The target is a bacterial YbaK/aminoacyl-tRNA synthetase-associated domain-containing protein: MSFESVKAHFKQWNREDDVMEFETLTATVEQAADTIGVIPARIAKTLSFRGEGEKAILIVAAGDAKIDNKKFRHTFGFKARMLTPDEVLEQTGHVIGGVCPFGLKNEMDVYLDVSMKRFETLFPACGSPNSAIELTCDELFQYSFAKGWVDVCKGWEEAGFRETVVVNNDRL

The starting binder is a nanobody (VHH): QVQLVESGGGLVQPRGSLRLSCAASGFTDDIQVISWYRQAPGKEREMVSTIYSDDGYTNYSDSVKGRFTISRDNAKNTVYLHMNSLKPEDTAVYYCNAVTWEIGPWGQGTQVTVSS

Predicted structure:
């Protein structure tokens, strides 16, 4: 089960007991926000893309963010092509609704989008459609083995009055 | 939200043809990929064909390559699966799926039955 692989992953930091299981679904940003009791923007969603060669890449972004194809191509050098549900399962070991950068079946590159730096903590999924964990941006970077921060999303900047609130290094 | 509705299934003889439709409604600009899947009784759901919104790039499973064609009509927000040279093993419920910036929806499915 991909939820069990995520819990095993968090054992590396003794955080397996911080993984939350809910009686209601957290499979969409809206469901997760309602179930957890936070704004949708604080839900960290994991988007899966075809990489160069056979490996996928993962981009973790704020719940209100959408991929900007132009920024994506500028950053990665290729077109954004999202994985289909069967490709997501094969590459990550997670089903749609539980995709996260933790406990992955296969090695792949993980990137974090700057849209999440607006918040002290975010809620990524944990491998099932009814699980999540609360992490700071630093913890998310550490626990996901992220390769770096990227700026590849749009639609989150239209909330214009909200400055990025980062309790860690935001000077990159 | 995005909603998907499949249609066009039915009973057809071997070597016959059908066209399935997947009509999308709601926030259709968010759709990145539309895929057809099928599930035969007692089998796992399998990918049949995909089409990407931005450039129309397509993929097909080996079992249907050369017999099925996926296409889209952007004005109607509809994706088609043209199925030719149908075989009894193509009998299944056919589902469409959309991938968006969030988890994307599945349709309810349309039955295709190939029998003499």
């Amino acid at each position: 089960m991909s939820f069990e692989s995520v819990k095993a992953h968090f054992k590396q930091w003794n955080r397996e007991d911080d993984v939350m299981e809910f009686e209601t679904l957290t499979a969409t940003v809206e469901q997760a926000a309602d179930t957890i009791g936070v704004i949708p923007a604080r839900i960290a969603k994991t988007l899966s893309f075809r990489g160069e060669g056979e490996k996928a890449i993962l981009i973790v972004a704020a719940g209100d963010a959408k991929i900007d194809n132009k920024k994506f191509r500028h950053t990665f050098g290729f077109k954004a092509r999202m994985l289909t549900p069967d490709e997501v399962l094969e590459q990550t070991g997670h089903v749609i609704g539980g995709v996260c950068p933790f406990g992955l079946k296969n090695e792949m590159d993980v990137y974090l989008d700057v849209s999440m730096k607006r918040f002290e903590t975010l809620f990524p999924a944990c491998g099932s459609p009814n699980s999540a964990i609360e992490l700071t941006c630093d913890e998310l970077f550490q626990y996901s083995f992220a390769k770096g921060w990227v700026d590849v999303c749009k639609g989150w900047e239209e909330a214009g009055f909200r400055e990025t609130v980062v309790v860690n290094n935001d000077r990159l | 939200q995005v909603q998907l509705v499949e249609s066009g299934g039915g009973l057809v003889q071997p070597r016959g043809s059908l066209r399935l439709s997947c009509a999308a409604s709601g926030f259709t600009d968010d759709i990145q990929v539309i895929s057809w899947y099928r599930q035969a009784p007692g089998k796992e759901r399998e990918m049949v064909s995909t089409i990407y919104s931005d450039d129309g790039y397509t993929n097909y499973s080996d079992s249907v390559k050369g017999r099925f064609t996926i296409s889209r009509d952007n004005a109607k927000n509809t994706v088609y699966l043209h199925m030719n040279s149908l075989k009894p093993e193509d009998t299944a419920v056919y589902y469409c799926n959309a991938v968006t910036w969030e988890i994307g929806p599945w349709g309810q499915g349309t039955q295709v039955t190939v029998s003499s």

Residues are numbered sequentially along each chain, without an antibody numbering scheme. None of these binders has been made or assayed, so all structures and effects on binding are predictions.

The site centres on the target stretch from K79 to D86, which runs from the basic K79 and R81, through the nonpolar M82 and P85, to the acidic D86. The binder's CDR2 covers the basic end: D54 and D55 form salt bridges with K79 and R81, Y52 and Y57 lie against R81, and Y52 hydrogen-bonds to the M82 backbone. From CDR1, D30 pairs with target K66 and Q32 rests on M82.

In CDR3, N97 meets target P85, V99 meets M82, and W101 lies against K66, I67 and M82. Further along the loop, E102 touches target V29, and I103 touches T28 and I96. The framework residues Y37, M47 and W106 cover the area around target P85 and D86. Each replacement below is made in the binder, on the best design so far, and is judged against that design.

The first mutant, E102F in CDR3, ranks far lower than the starting design. The glutamate sits against target V29, and a nonpolar ring might seem a natural partner for a valine. With phenylalanine, however, the binder can no longer be placed on the target with confidence. The ring may be too bulky, or the charge may matter, but there are no reliable contacts to decide between these ideas. E102 stays.

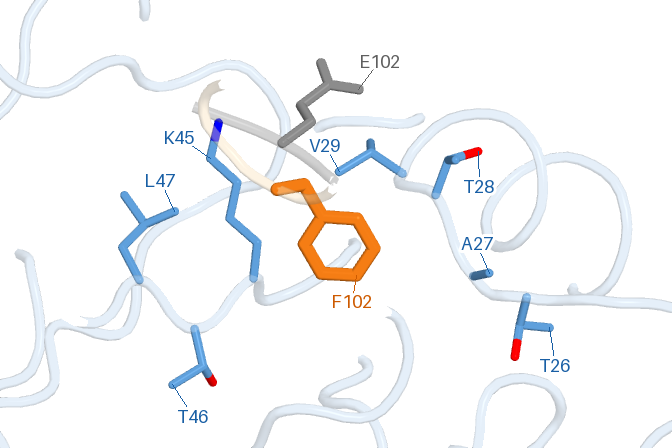
E102F near target T28, V29, K45 and L47, with the old side chain in gray, the new one in orange and target residues in blue. These views use one predicted model apiece and draw its polar contacts as dashes; a bond that most other predictions lack is treated as absent in the text.

Next door, I103G is predicted to be helpful and becomes the best design so far. The isoleucine leans on target T28 and I96, whereas the glycine makes no lasting contact, so the contacts alone do not explain the gain. One possibility is that removing a branched side chain lets CDR3 settle more comfortably, since glycine allows backbone angles that other residues resist.

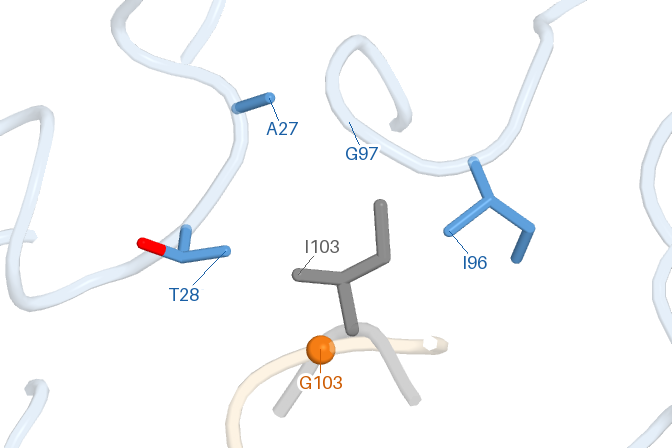
I103G with target A27, T28, I96 and G97.

In CDR2, D55L is expected to reduce affinity greatly and is dropped. Leucine has roughly the branching pattern of aspartate, but it has no charge with which to form the salt bridges to target K79 and R81. The mutant has no dependable binding mode, which suggests that a similar shape is not enough beside this basic pair.

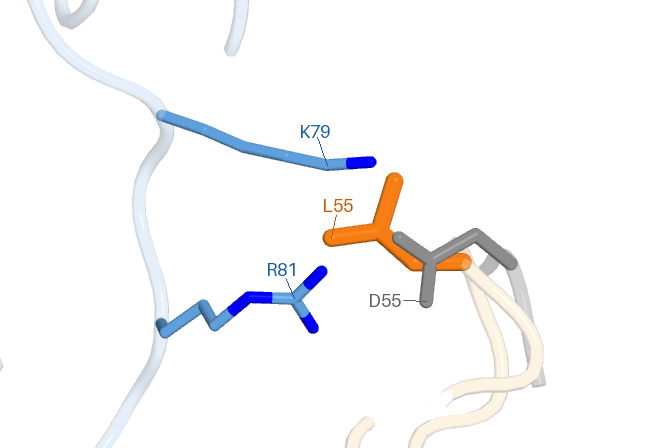
D55L laid onto the earlier design's pose, beside target K79 and R81.

Glycine at the same position, D55G, ranks lower, so the aspartate remains. Residue 55 loses its hold on target K79 and R81, and binder Y57 also comes away from R81. The aspartate may therefore help to position the arginine for the tyrosine ring, in addition to attracting it.

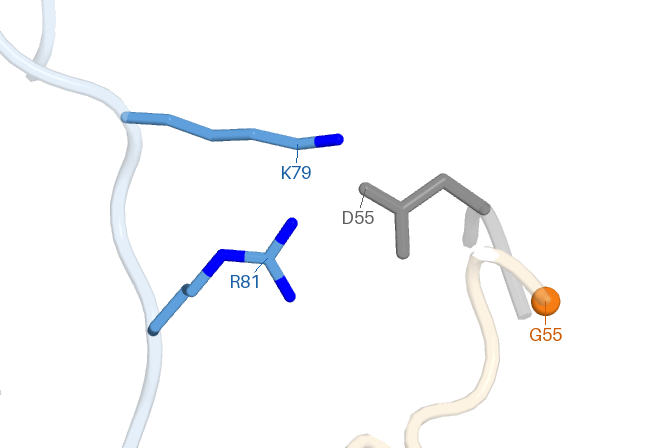
D55G with target K79 and R81.

The CDR1 replacement Q32P is predicted to be very harmful and is not kept. Glutamine lies against target M82, but with proline no convincing complex emerges. Proline restricts the backbone and removes its amide hydrogen, so the cause could be a distorted loop, the loss of the glutamine contact, or both.

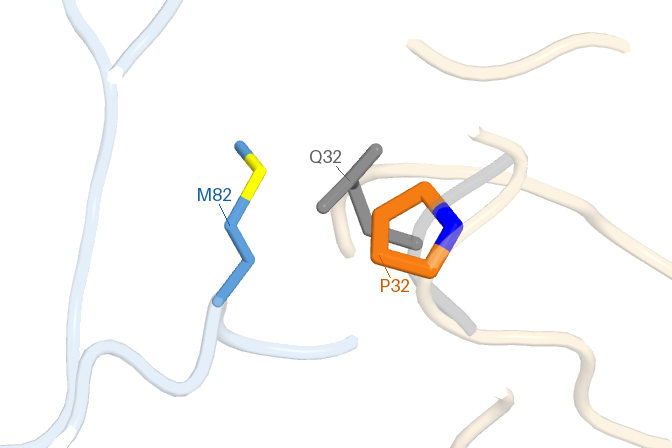
Q32P laid onto the earlier design's pose, next to target M82.

Q32D ranks far lower too, and Q32 is retained. Again the binder's position on the target is uncertain. Aspartate lacks proline's backbone restriction, so that restriction cannot account for both results. A shared explanation could be that this spot needs the reach of a neutral glutamine to cover target M82, which neither shorter residue supplies.

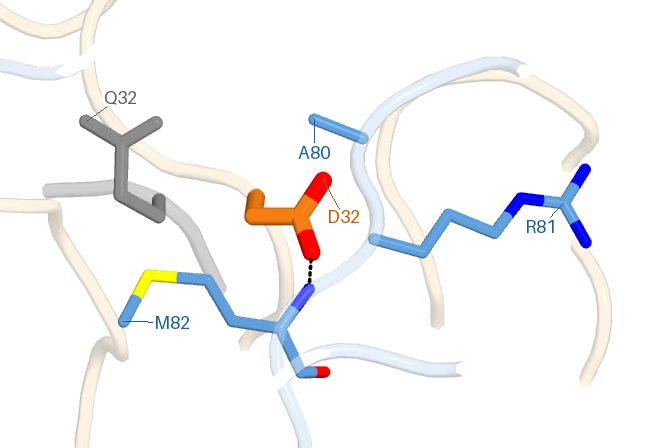
Q32D with target A80, R81 and M82.

One residue along, V33A is expected to reduce affinity sharply and is set aside. The valine only grazes target M82 and T84, and the alanine has no consistent contact. Other changes appear in CDR3: binder W101 leaves target K66 and picks up L47, while E102 gains contact with T28 and a hydrogen bond to the V29 backbone. The valine may support the arrangement of the binder's loops, a role that its faint contact with the target would not reveal.

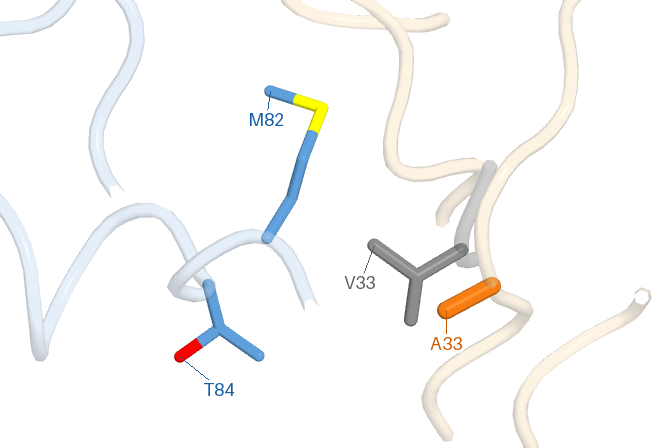
V33A with target M82 and T84.

The CDR3 mutant V99W ranks far below the best design so far. Valine fits against target M82, whereas the tryptophan version yields no trustworthy placement. Binder Q32, Y52 and W101 already gather around that methionine, so there is plausibly too little room for an indole. V99 stays.

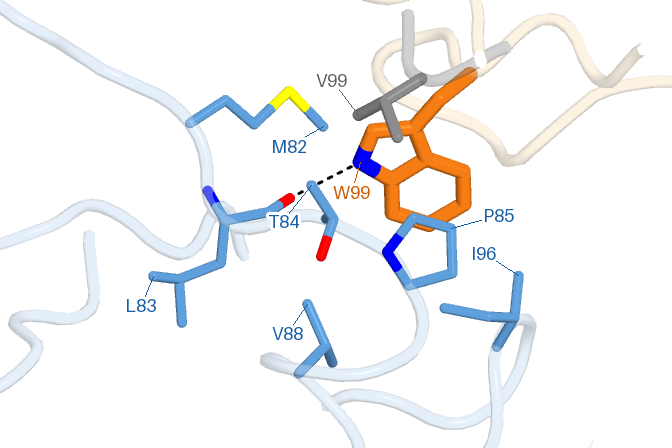
V99W with target M82, L83, T84, P85, V88 and I96.

Back in CDR2, D55Q is predicted to be strongly harmful and is discarded. Glutamine can form hydrogen bonds, but it cannot reproduce the salt bridges to target K79 and R81, and the complex is no longer well defined. Polarity without the negative charge appears to be insufficient, though the extra length could also contribute.

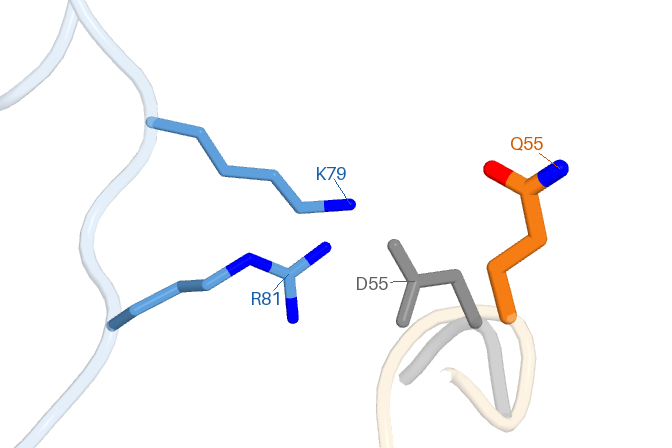
D55Q laid onto the earlier design's pose, with target K79 and R81.

W101F, in CDR3, is expected to enhance affinity and is carried forward with I103G. In the design carrying I103G alone, the tryptophan contacts target F49, K66, I67 and M82, and its backbone hydrogen-bonds to K45. Phenylalanine keeps all of these except F49. The smaller ring probably sits more easily among the methionine, the isoleucine and the nonpolar stem of K66, while still covering them.

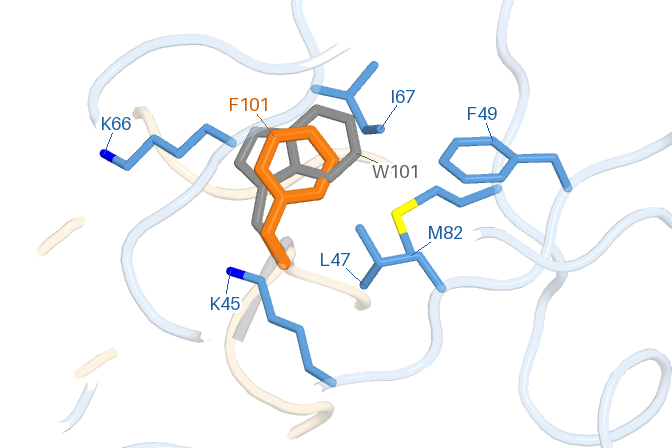
W101F among target K45, L47, F49, K66, I67 and M82.

Going smaller again with F101V gives a mutant that ranks far lower, so F101 stays. The phenylalanine spans target K66, I67 and M82, but with valine the binder finds no reliable seat. Valine is also hydrophobic, yet it is short and branches close to the backbone, so it likely cannot fill the space that a flat ring does.

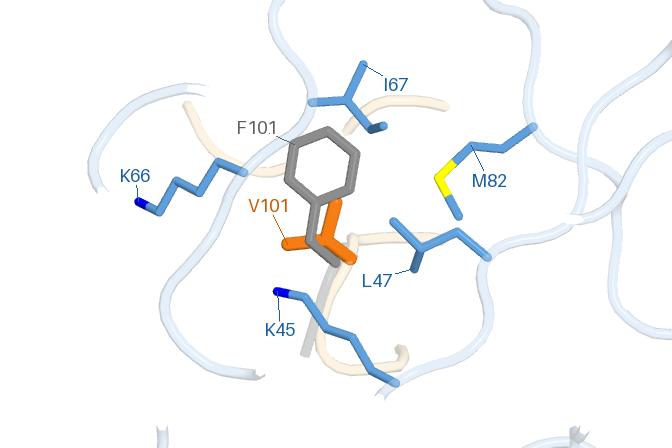
F101V with target K45, L47, K66, I67 and M82.

Near the end of CDR3, G104A ranks higher and joins I103G and W101F in the best design so far. The glycine has no stable contact, while the alanine's methyl group reaches target I96, the residue that I103 touches in the starting design. Binder V99 also gains contact with target P85, although binder M47 and T50 lose theirs with D86 and T84, respectively. The added nonpolar packing seems to outweigh those losses.

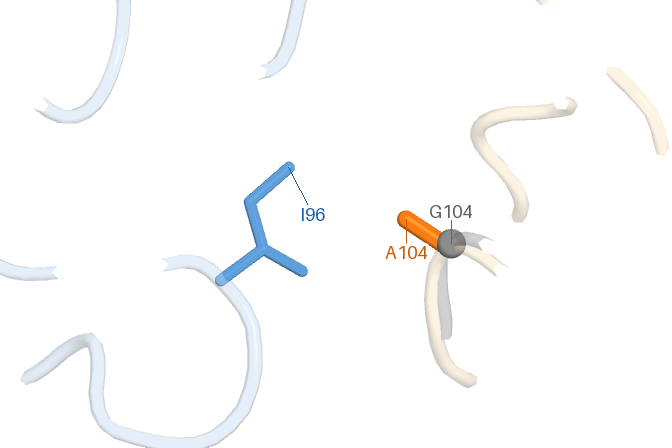
G104A beside target I96.

The CDR2 replacement Y52W is predicted to be harmful, and the tyrosine is kept. Tryptophan preserves both the packing against target R81 and the hydrogen bond to the M82 backbone. It also reaches target R50 and T84, and binder T50 regains T84. These contacts do not explain the decline. The larger ring may carry a cost in fit, and touching more of the target does not guarantee a higher rank.

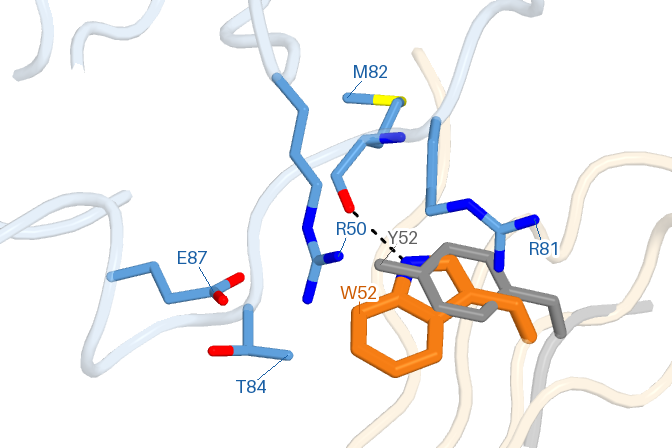
Y52W with target R50, R81, M82, T84 and E87.

With F101P, affinity is expected to be much reduced, and the replacement is rejected. Proline keeps contact with target M82 and adds L47, but it loses K66, I67 and the backbone hydrogen bond to K45, consistent with its lack of an amide hydrogen. The main-chain hydrogen bond between binder E102 and target V29, present in the best design so far, disappears too, and a new bond from binder Y52 to target R50 does not compensate. Together with F101V, this suggests that position 101 needs an aromatic ring, and perhaps an unrestricted backbone as well.

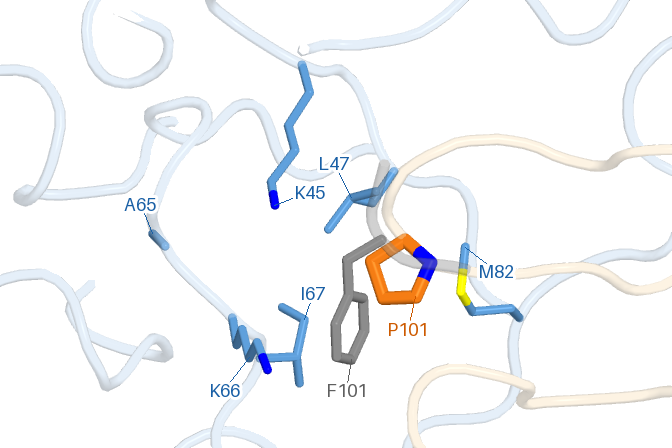
F101P with target K45, L47, A65, K66, I67 and M82.

The CDR2 mutant D55T ranks far lower and is not adopted. Threonine makes no persistent contact in place of the salt bridges to target K79 and R81, and the disturbance spreads. Binder D54 loses its salt bridge to R81, while Y52 gives up both R81 and the M82 backbone and hydrogen-bonds to target R50 instead. Every replacement tried at position 55 removes the charge and ranks lower, which points to the carboxylate as an organizer of this patch. The contacts do not show why glycine costs less than the others.

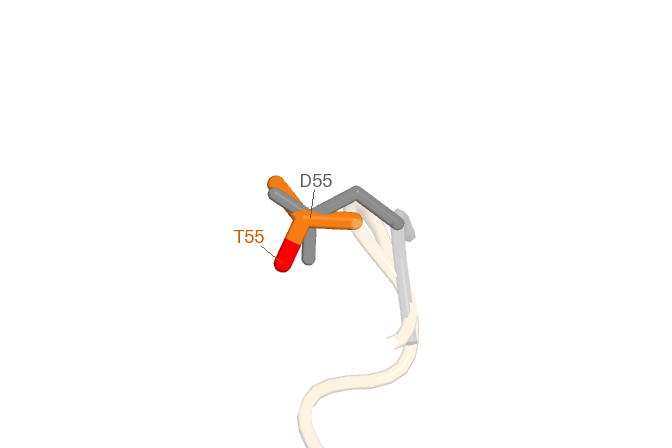
D55T with the old binder laid onto the new pose, where no target residue is near enough to be drawn.

The best design overall combines I103G, W101F and G104A. It ranks far higher than the starting design, and its interface is predicted with confidence.

Its sequence is: QVQLVESGGGLVQPRGSLRLSCAASGFTDDIQVISWYRQAPGKEREMVSTIYSDDGYTNYSDSVKGRFTISRDNAKNTVYLHMNSLKPEDTAVYYCNAVTFEGAPWGQGTQVTVSS

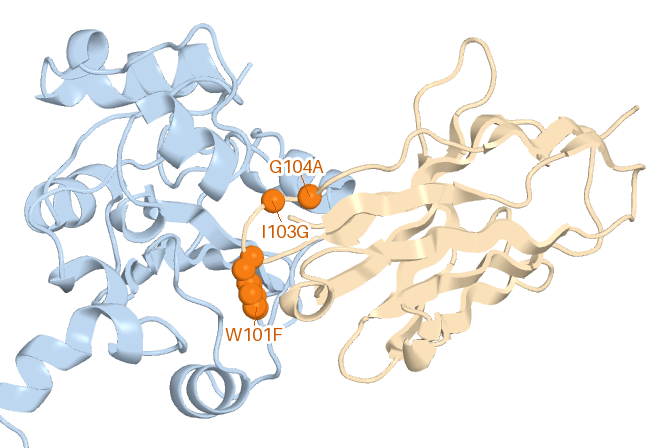
The whole final complex, with the target in pale blue, the binder in pale orange and the side chains that differ from the start as orange spheres.

Against this target, the predictions favor a binder that meets the basic K79 and R81 with negative charge and surrounds M82 with side chains of well-matched size. On the binder, that means aspartate at 55, tyrosine rather than tryptophan at 52, glutamine at 32, and valines at 33 and 99. At 101, phenylalanine is preferred for covering target K66, I67 and M82, with its backbone bonded to K45. Glutamate at 102 lies along target V29, and small residues are favored after it: glycine at 103, then alanine at 104 to reach target I96.

The final model also pairs binder D30 with target K66, D54 with K79 and R81, Y57 with R81, and Q1 with E30, while binder Y37, N97 and W106 gather around target P85. These positions are not varied here, so their importance is less certain.

The predictions disfavor removing the charge at 55, adding bulky rings at 99 or 102, shortening the side chains at 32 or 33, and giving up the aromatic ring at 101. Proline fares poorly at both 32 and 101. What they reward is an adjusted fit in CDR3 that leaves the CDR1 and CDR2 contacts in place.